# Interface mutations in a minibinder against a TraR/DksA family regulator

Target, a TraR/DksA family transcriptional regulator from Intrasporangiaceae: MAKGTTKPTAAGVRAETLPVLPGEEPWTDAEVEEVRQQLLTSIESLTAEIATAEADLADLMRDFGQGAGDDEADSGAKQYERDHEIALTNSARTMLAEAREALERLDNGTFGVCDSCGGPIGKARLQFAPRVVLCVACKTKQERR

Starting minibinder, 94 residues: QRRRRLLNRELFEEITDELSEFLEELPAIGDPGVGELSKQVVKIYKDAYGKGDAEEIVKKLEKLKVSPKAAKIVKKLIKRIRKVIKRYERKARR

Folding the sequences together gives this model.
């Protein structure tokens, strides 16, 4: 017969087993699914952003290669813009990798465990920042507070 | 341009740290409404992030109907977020 109150689904990982902070309610299946959909949407958006940025960067690199007769002010402004394009694109690539890793953690049941202290990251923190791997206390220490 | 977008991304990341600290302190006030307040704060953040407009966070937090027990801690959060926004506005002008 049924043992206990619930039966594991085919997925094998139950939302209520994911860690929460003291005083937080357990994760529900709906909340986990919402986070999963948020991550999937982020992956789609970041993939499109990277594709656009790579095309823009290719255009900038063509313009840079034609830079005869540089005005020092013009050269500085173009380099400044190029550097920020590269930084933004690299940020998006990092975020994409992190989002894919977060989906993996949801599927294997390790979602919500702080990589530094092993304690809970926090359900609310993961609902607005599902890619994070550190609780806020550990992140603050890493940033030299 | 690209610098402003990068700074805006960093701004929203720093705001998530402020929100995380706030939400960790919230249960200690002993208010039965903290669960709903937490859901409202999460939604406020997500909506503002989608618009790319951090000022919307402050606007919506100021409009929240909160219990007397929560009012002080929410006001503190608003002040901290305004300070973060102001710091990033100064960075954008450099």
């Amino acid at each position: 017969m049924a043992k206990g109150t619930t039966k594991p689904t085919a997925a094998g990982v139950r939302a209520e087993t994911l860690p929460v902070l003291p005083g937080e309610e357990p994760w529900t299946d709906a909340e986990v699914e919402e986070v999963r959909q948020q991550l999937l949407t982020s992956i789609e958006s970041l993939t499109a952003e990277i594709a656009t940025a790579e095309a823009d960067l290719a255009d900038l690199m063509r313009d840079f290669g034609q830079g005869a007769g540089d005005d020092e002010a013009d050269s500085g402004a173009k380099q400044y813009e190029r550097d920020h394009e590269i930084a933004l694109t690299n940020s998006a690539r990092t975020m994409l990798a992190e989002a894919r890793e977060a989906l993996e953690r949801l599927d294997n049941g390790t979602f919500g465990v702080c990589d530094s202290c092993g304690g809970p990251i926090g359900k609310a923190r993961l609902q607005f920042a599902p890619r994070v791997v550190l609780c806020v206390a550990c992140k603050t220490k890493q940033e030299r507070r | 341009q690209r610098r402003r977008r990068l700074l805006n991304r960093e701004l929203f990341e720093e705001i998530t740290d402020e929100l995380s600290e706030f939400l960790e302190e919230l249960p200690a006030i002993g208010d039965p409404g903290v669960g709903e307040l937490s859901k409202q704060v999460v939604k406020i953040y997500k909506d503002a992030y989608g618009k790319g407009d951090a000022e919307e966070i402050v606007k919506k937090l100021e409009k929240l109907k909160v219990s007397p027990k929560a009012a002080k801690i929410v006001k503190k959060l608003i002040k901290r977020i305004r300070k973060v926004i102001k710091r990033y506005e100064r960075k954008a002008r450099r």

The binder meets the target with two helices. Early in helix 1, binder Arg2, Arg3, Arg5, Leu6 and Arg9 cover a helical surface around target His84 and Leu88. Further along, binder Asp17 forms salt bridges with target Arg125 and Lys139. Target Phe128 is surrounded by binder Thr16, Leu19 and Leu23 from helix 1 and Val42 and Tyr45 from helix 2.

All structures and outcomes here are computed predictions, untested by experiment. Each design is built on and compared with the current lead, initially the starting binder.

## R9H

R9H is predicted to impair binding. In helix 1, binder Arg9 forms a salt bridge with target Glu49, hydrogen-bonds to Ser91 and rests against Met95. Histidine touches target Leu46 and Met95 but loses the polar interactions, and the binder shifts. The shorter, mostly uncharged ring probably cannot replace arginine's reach and charge, and Arg9 stays.

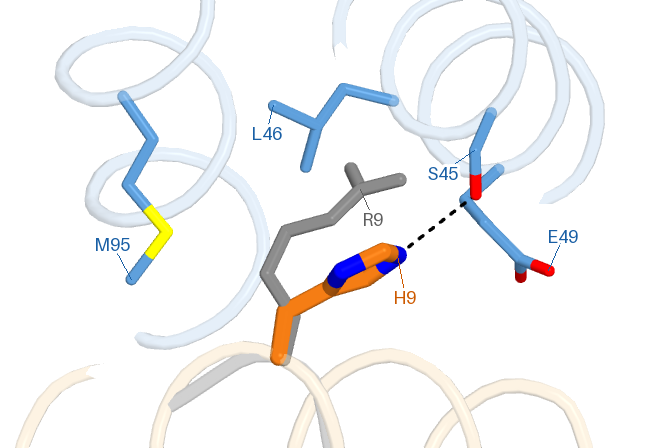
R9H near target Leu46, Glu49 and Met95, with the old binder overlaid on the new pose (old side chain gray, new orange, target residues blue). Dashes in these pictures mark polar contacts in a single prediction; the discussion ignores those that don't recur across predictions.

## E13R

The computed binding outlook for E13R is strongly negative. Binder Glu13, in helix 1, only grazes target Arg131 and Lys139. Arginine brings a positive charge close to that lysine, so repulsion is a plausible cause. Binder Ser20 and Val42 also lose packing contacts, and the mutation is dropped.

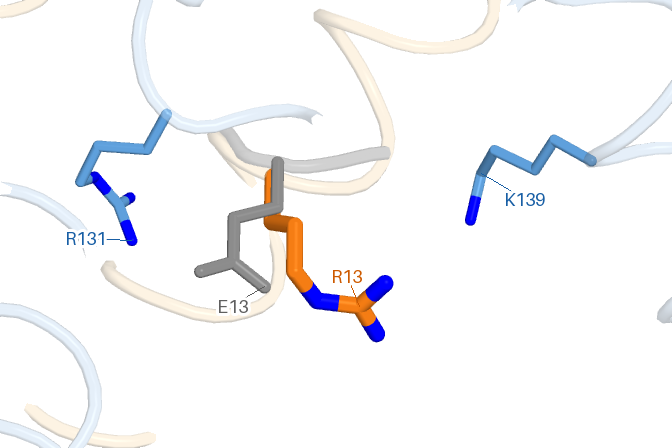
E13R beside target Arg131 and Lys139.

## L6W

Taken on its own, L6W appears binding-neutral in the prediction. Binder Leu6, in helix 1, lies against target Leu88, and tryptophan extends that contact to Ser91 and Met95. The gain may be offset elsewhere: binder Arg9 loses its hydrogen bond to target Ser91, and binder Val42 leaves target Ala124. Leu6 is retained.

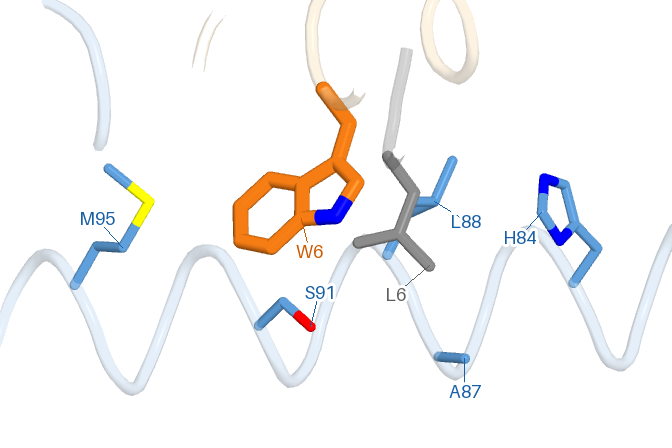
L6W with target Leu88, Ser91 and Met95.

## Y45F

The binder with Y45F is expected to bind far less avidly than the current lead. Either ring at this helix 2 position sits against target Phe128. Elsewhere, binder Arg2 loses contact with target Leu88, while binder Arg9 gains a hydrogen bond to that leucine's backbone. These contacts do not explain so large a penalty for removing a hydroxyl. Tyr45 stays.

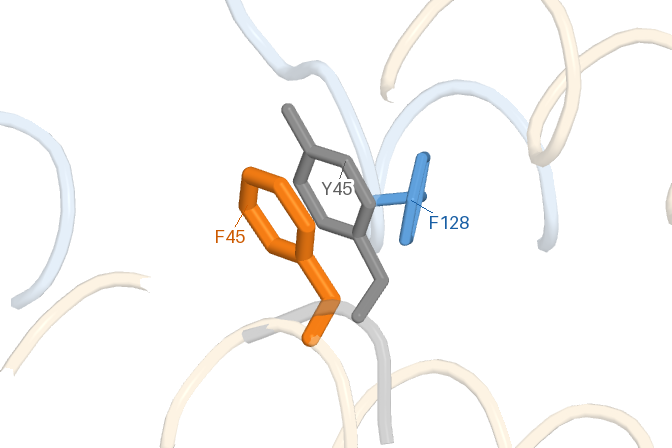
Y45F beside target Phe128.

## V42I

If the binder takes on V42I, its modelled engagement with the target is preserved. Binder Val42, in helix 2, touches target Ala124 and Phe128, and the larger isoleucine also reaches Gln127. The site seems to accommodate the extra carbon without benefiting, so valine is kept.

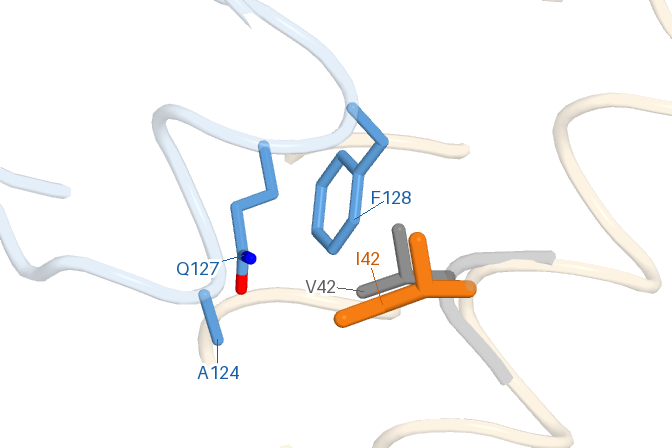
V42I with target Ala124, Gln127 and Phe128.

## Q1S

As a variant of the current lead, Q1S is a stronger predicted binder. Neither glutamine nor serine makes a lasting target contact from the binder's N-terminal loop, so the contacts leave the gain unexplained. This design becomes the current lead.

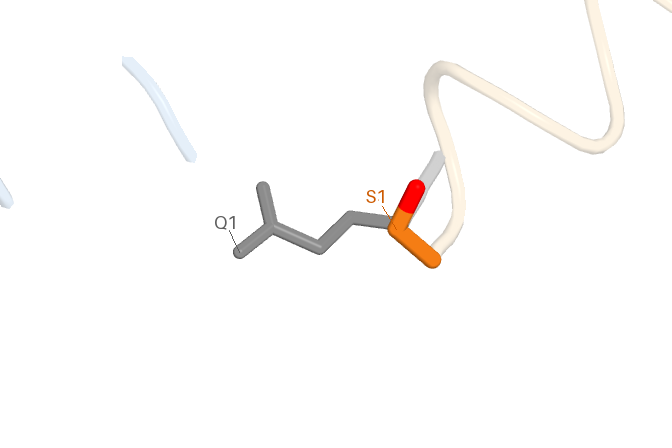
Q1S, with no target residue near enough to be drawn.

## Y45R

Y45R is predicted to impair binding severely. Binder Tyr45 lies against target Phe128, whereas the arginine variant cannot be placed reliably on the target, leaving its contacts unknown. A flexible, charged side chain is probably a poor substitute for an aromatic ring in this hydrophobic cluster. The mutation is discarded.

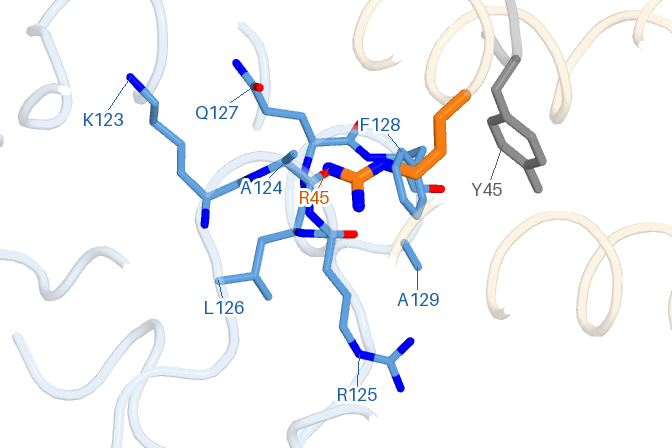
Y45R overlaid on the earlier design's pose, with target residues Lys123 through Ala129.

## R5Q

The predicted binding outlook for R5Q is neutral. Binder Arg5, in helix 1, pairs with target Glu49 and touches Leu88, while glutamine keeps only the packing. This salt bridge seems dispensable, perhaps because binder Arg9 engages the same glutamate. The current lead keeps Arg5.

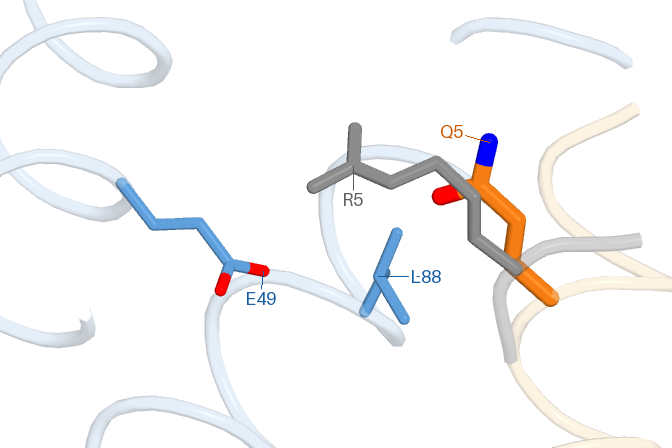
R5Q near target Glu49 and Leu88.

## P27Y

Taken on its own, P27Y is computed to favor binding. Binder Pro27, in helix 1, has no persistent target contact, but tyrosine lies against the target loop at Gly23 and Glu24. Among other adjustments, binder Val41 reaches target Phe128, binder Val42 reaches target Gln127, and binder Arg9 loses its hydrogen bond to target Ser91. The ring's added surface may explain the gain, although removing a helical proline could also help. P27Y joins Q1S in the current lead.

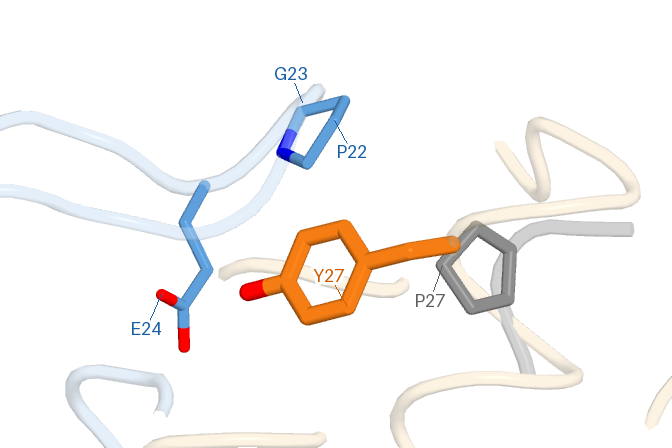
P27Y beside target Pro22, Gly23 and Glu24.

## Y45F in the Q1S, P27Y background

In this background, the binder with Y45F is expected to bind about as avidly as the current lead. Phenylalanine again preserves the contact with target Phe128, yet the earlier large penalty is absent. The hydroxyl's value may depend on the surrounding sequence, though the contacts do not show how. Tyr45 is retained.

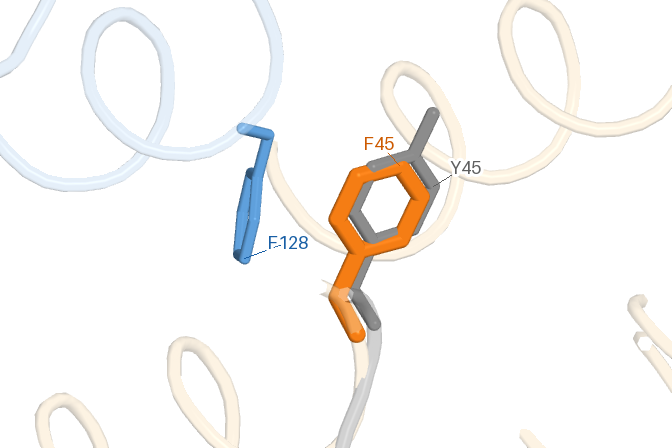
Y45F with target Phe128.

## R2H, T16V, G35N and G52N

If the binder takes on R2H, T16V, G35N and G52N together, its engagement with the target is predicted to be enhanced. In helix 1, binder His2 gives up arginine's salt bridges to target Glu49 and Glu85 and its hydrogen bond to Thr89, and nestles against target His84, Glu85 and Leu88. Binder Val16 keeps threonine's contacts with target Phe128 and Ala129, now through a wholly nonpolar side chain.

In helix 2, binder Gly35 has no stable contact, whereas asparagine hydrogen-bonds to the backbone of target Gly23 and Glu25. Binder loop position 52 remains off the interface. Binder Arg9 also gains hydrogen bonds to target Ser91 and the Leu88 backbone. The new hydrogen bonds and the more hydrophobic surroundings of target Phe128 could both contribute, but no single mutation can be credited. All four enter the current lead.

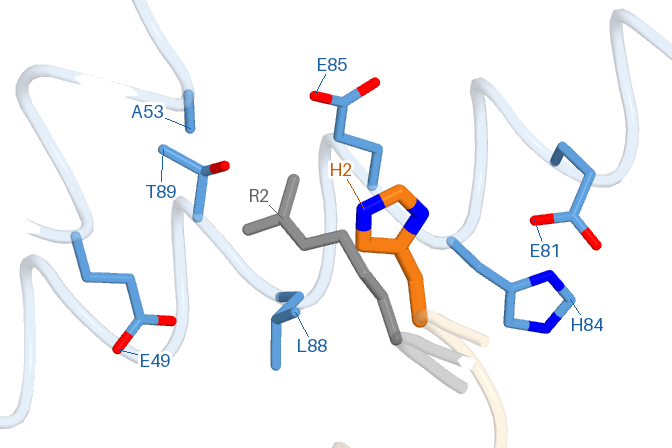
R2H among target Glu49, His84, Glu85, Leu88 and Thr89.

## E18D

As a variant of the current lead, E18D is modelled as a similarly effective binder. Neither acid at this helix 1 position holds a target contact, which may be why shortening the side chain matters little. Glu18 stays.

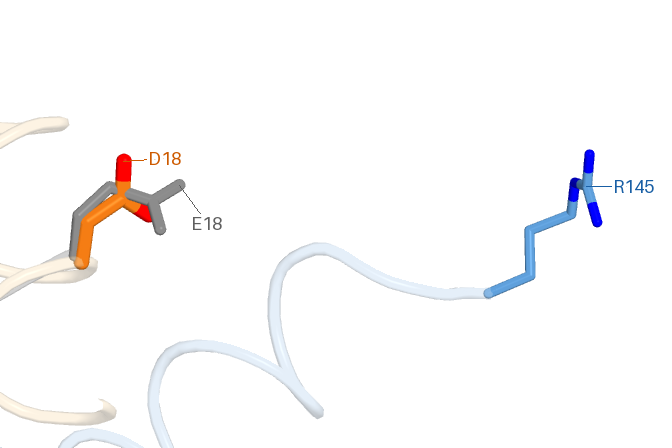
E18D with target Arg145.

## K39M

K39M appears to have little effect on predicted binding. Binder Lys39, in helix 2, forms a salt bridge with target Glu25, while methionine finds no lasting partner. Binder His2 gains a hydrogen bond to target Glu81, so the lost bridge may be either minor or compensated. The mutation is not carried forward.

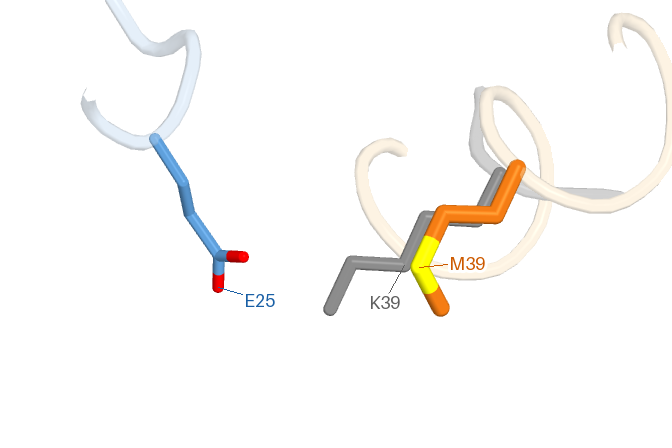
K39M near target Glu25.

## R3K, R5K, E18L and E21D

The computed binding outlook for R3K, R5K, E18L and E21D, all in helix 1, is neutral. Binder Lys3 keeps arginine's contact with target His84 but loses Tyr80. Binder Lys5 still touches target Leu88 but no longer pairs with Glu49. Binder Leu18, like the glutamate, stays unengaged, and binder Asp21 retains target Val136 without the hydrogen bond to Thr140. These polar contacts seem to add little, although opposing effects could cancel. None of the four is adopted.

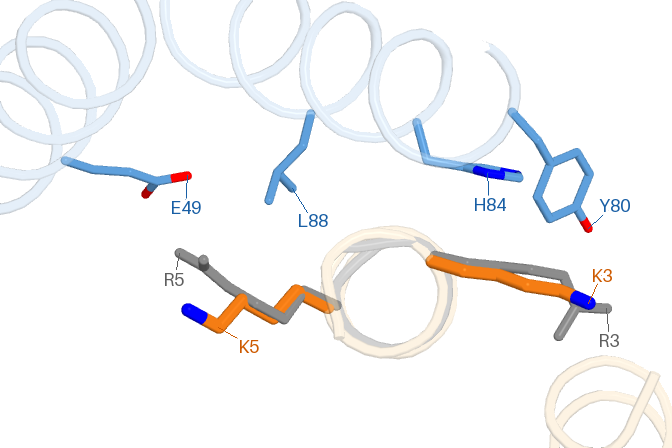
R3K and R5K with target Glu49, Tyr80, His84 and Leu88.

## E21R

Taken on its own, E21R is predicted to be binding-neutral. Like binder Glu21, arginine touches target Val136 and hydrogen-bonds to Thr140. Both partners are uncharged, which may explain why charge reversal is tolerated. The binder keeps Glu21.

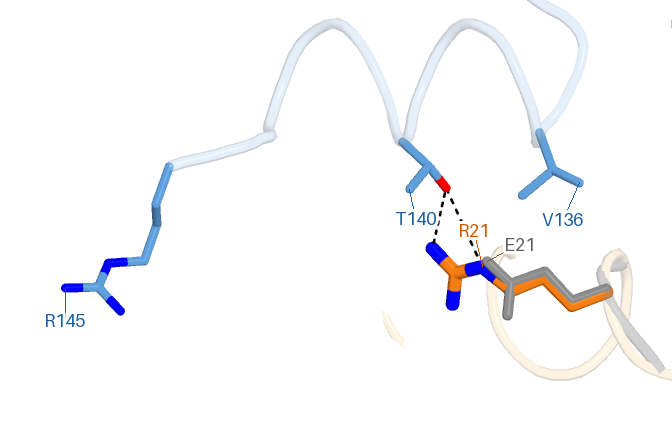
E21R with target Val136, Thr140 and Arg145.

## K39N

The binder with K39N is expected to bind about as avidly as the current lead. Asparagine, like methionine, loses the salt bridge to target Glu25 and makes no steady contact in its place. Together, the two designs suggest that this bridge contributes little. Lys39 remains.

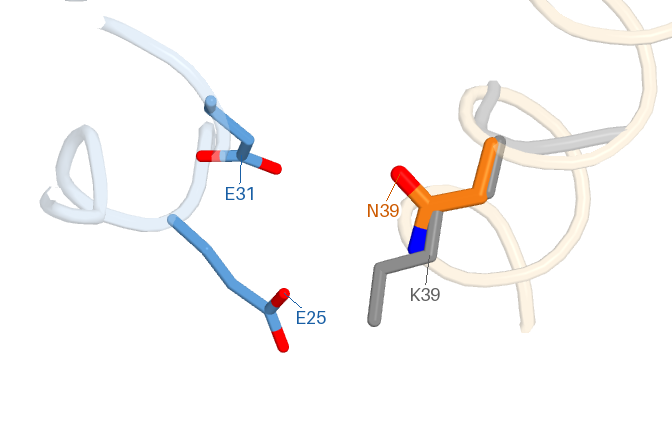
K39N near target Glu25 and Glu31.

## The resulting design and what the predictions favor

The best design carries Q1S, R2H, T16V, P27Y, G35N and G52N. It is predicted to bind far better than the starting binder, with a confidently modelled interface.

Final sequence: SHRRRLLNRELFEEIVDELSEFLEELYAIGDPGVNELSKQVVKIYKDAYGKNDAEEIVKKLEKLKVSPKAAKIVKKLIKRIRKVIKRYERKARR

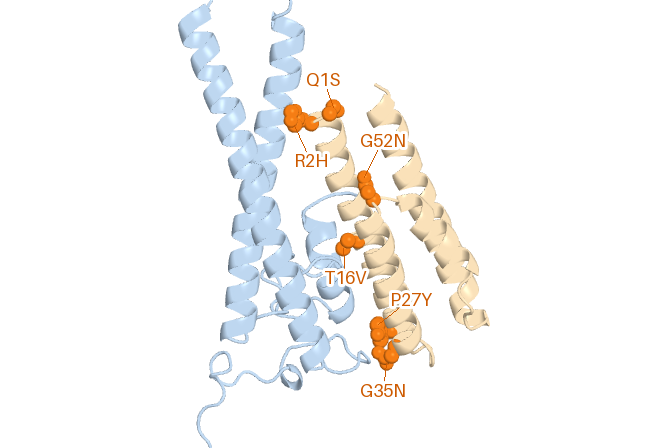
The final complex, with the target pale blue, the binder pale orange and side chains that differ from the start as orange spheres.

The predictions favor a hydrophobic cluster around target Phe128, supplied by binder Val16, Leu19, Leu23, Val41, Val42 and Tyr45. Tyrosine is the safest choice tested at position 45, since phenylalanine is tolerated in only one of two backgrounds. Near target Leu88, they favor the long, positive binder Arg9, which reaches target Glu49, and accept leucine or tryptophan at binder position 6. Salt bridges from binder Asp17 to target Arg125 and Lys139, and from binder Lys46 to target Glu34, persist but are not tested by mutation.

Coverage of the target loop from Gly23 to Glu25 is also favored, through binder Tyr27 and possibly the backbone hydrogen bonds made by binder Asn35. Serine is preferred to glutamine at binder position 1, for no evident structural reason. Binder positions 5, 18, 21 and 39 tolerate the substitutions tried, and extra bulk at 6 or 42 adds contacts without a predicted gain. The predictions argue against histidine at binder position 9, a positive charge at 13 beside target Lys139, and arginine in place of the aromatic ring at 45.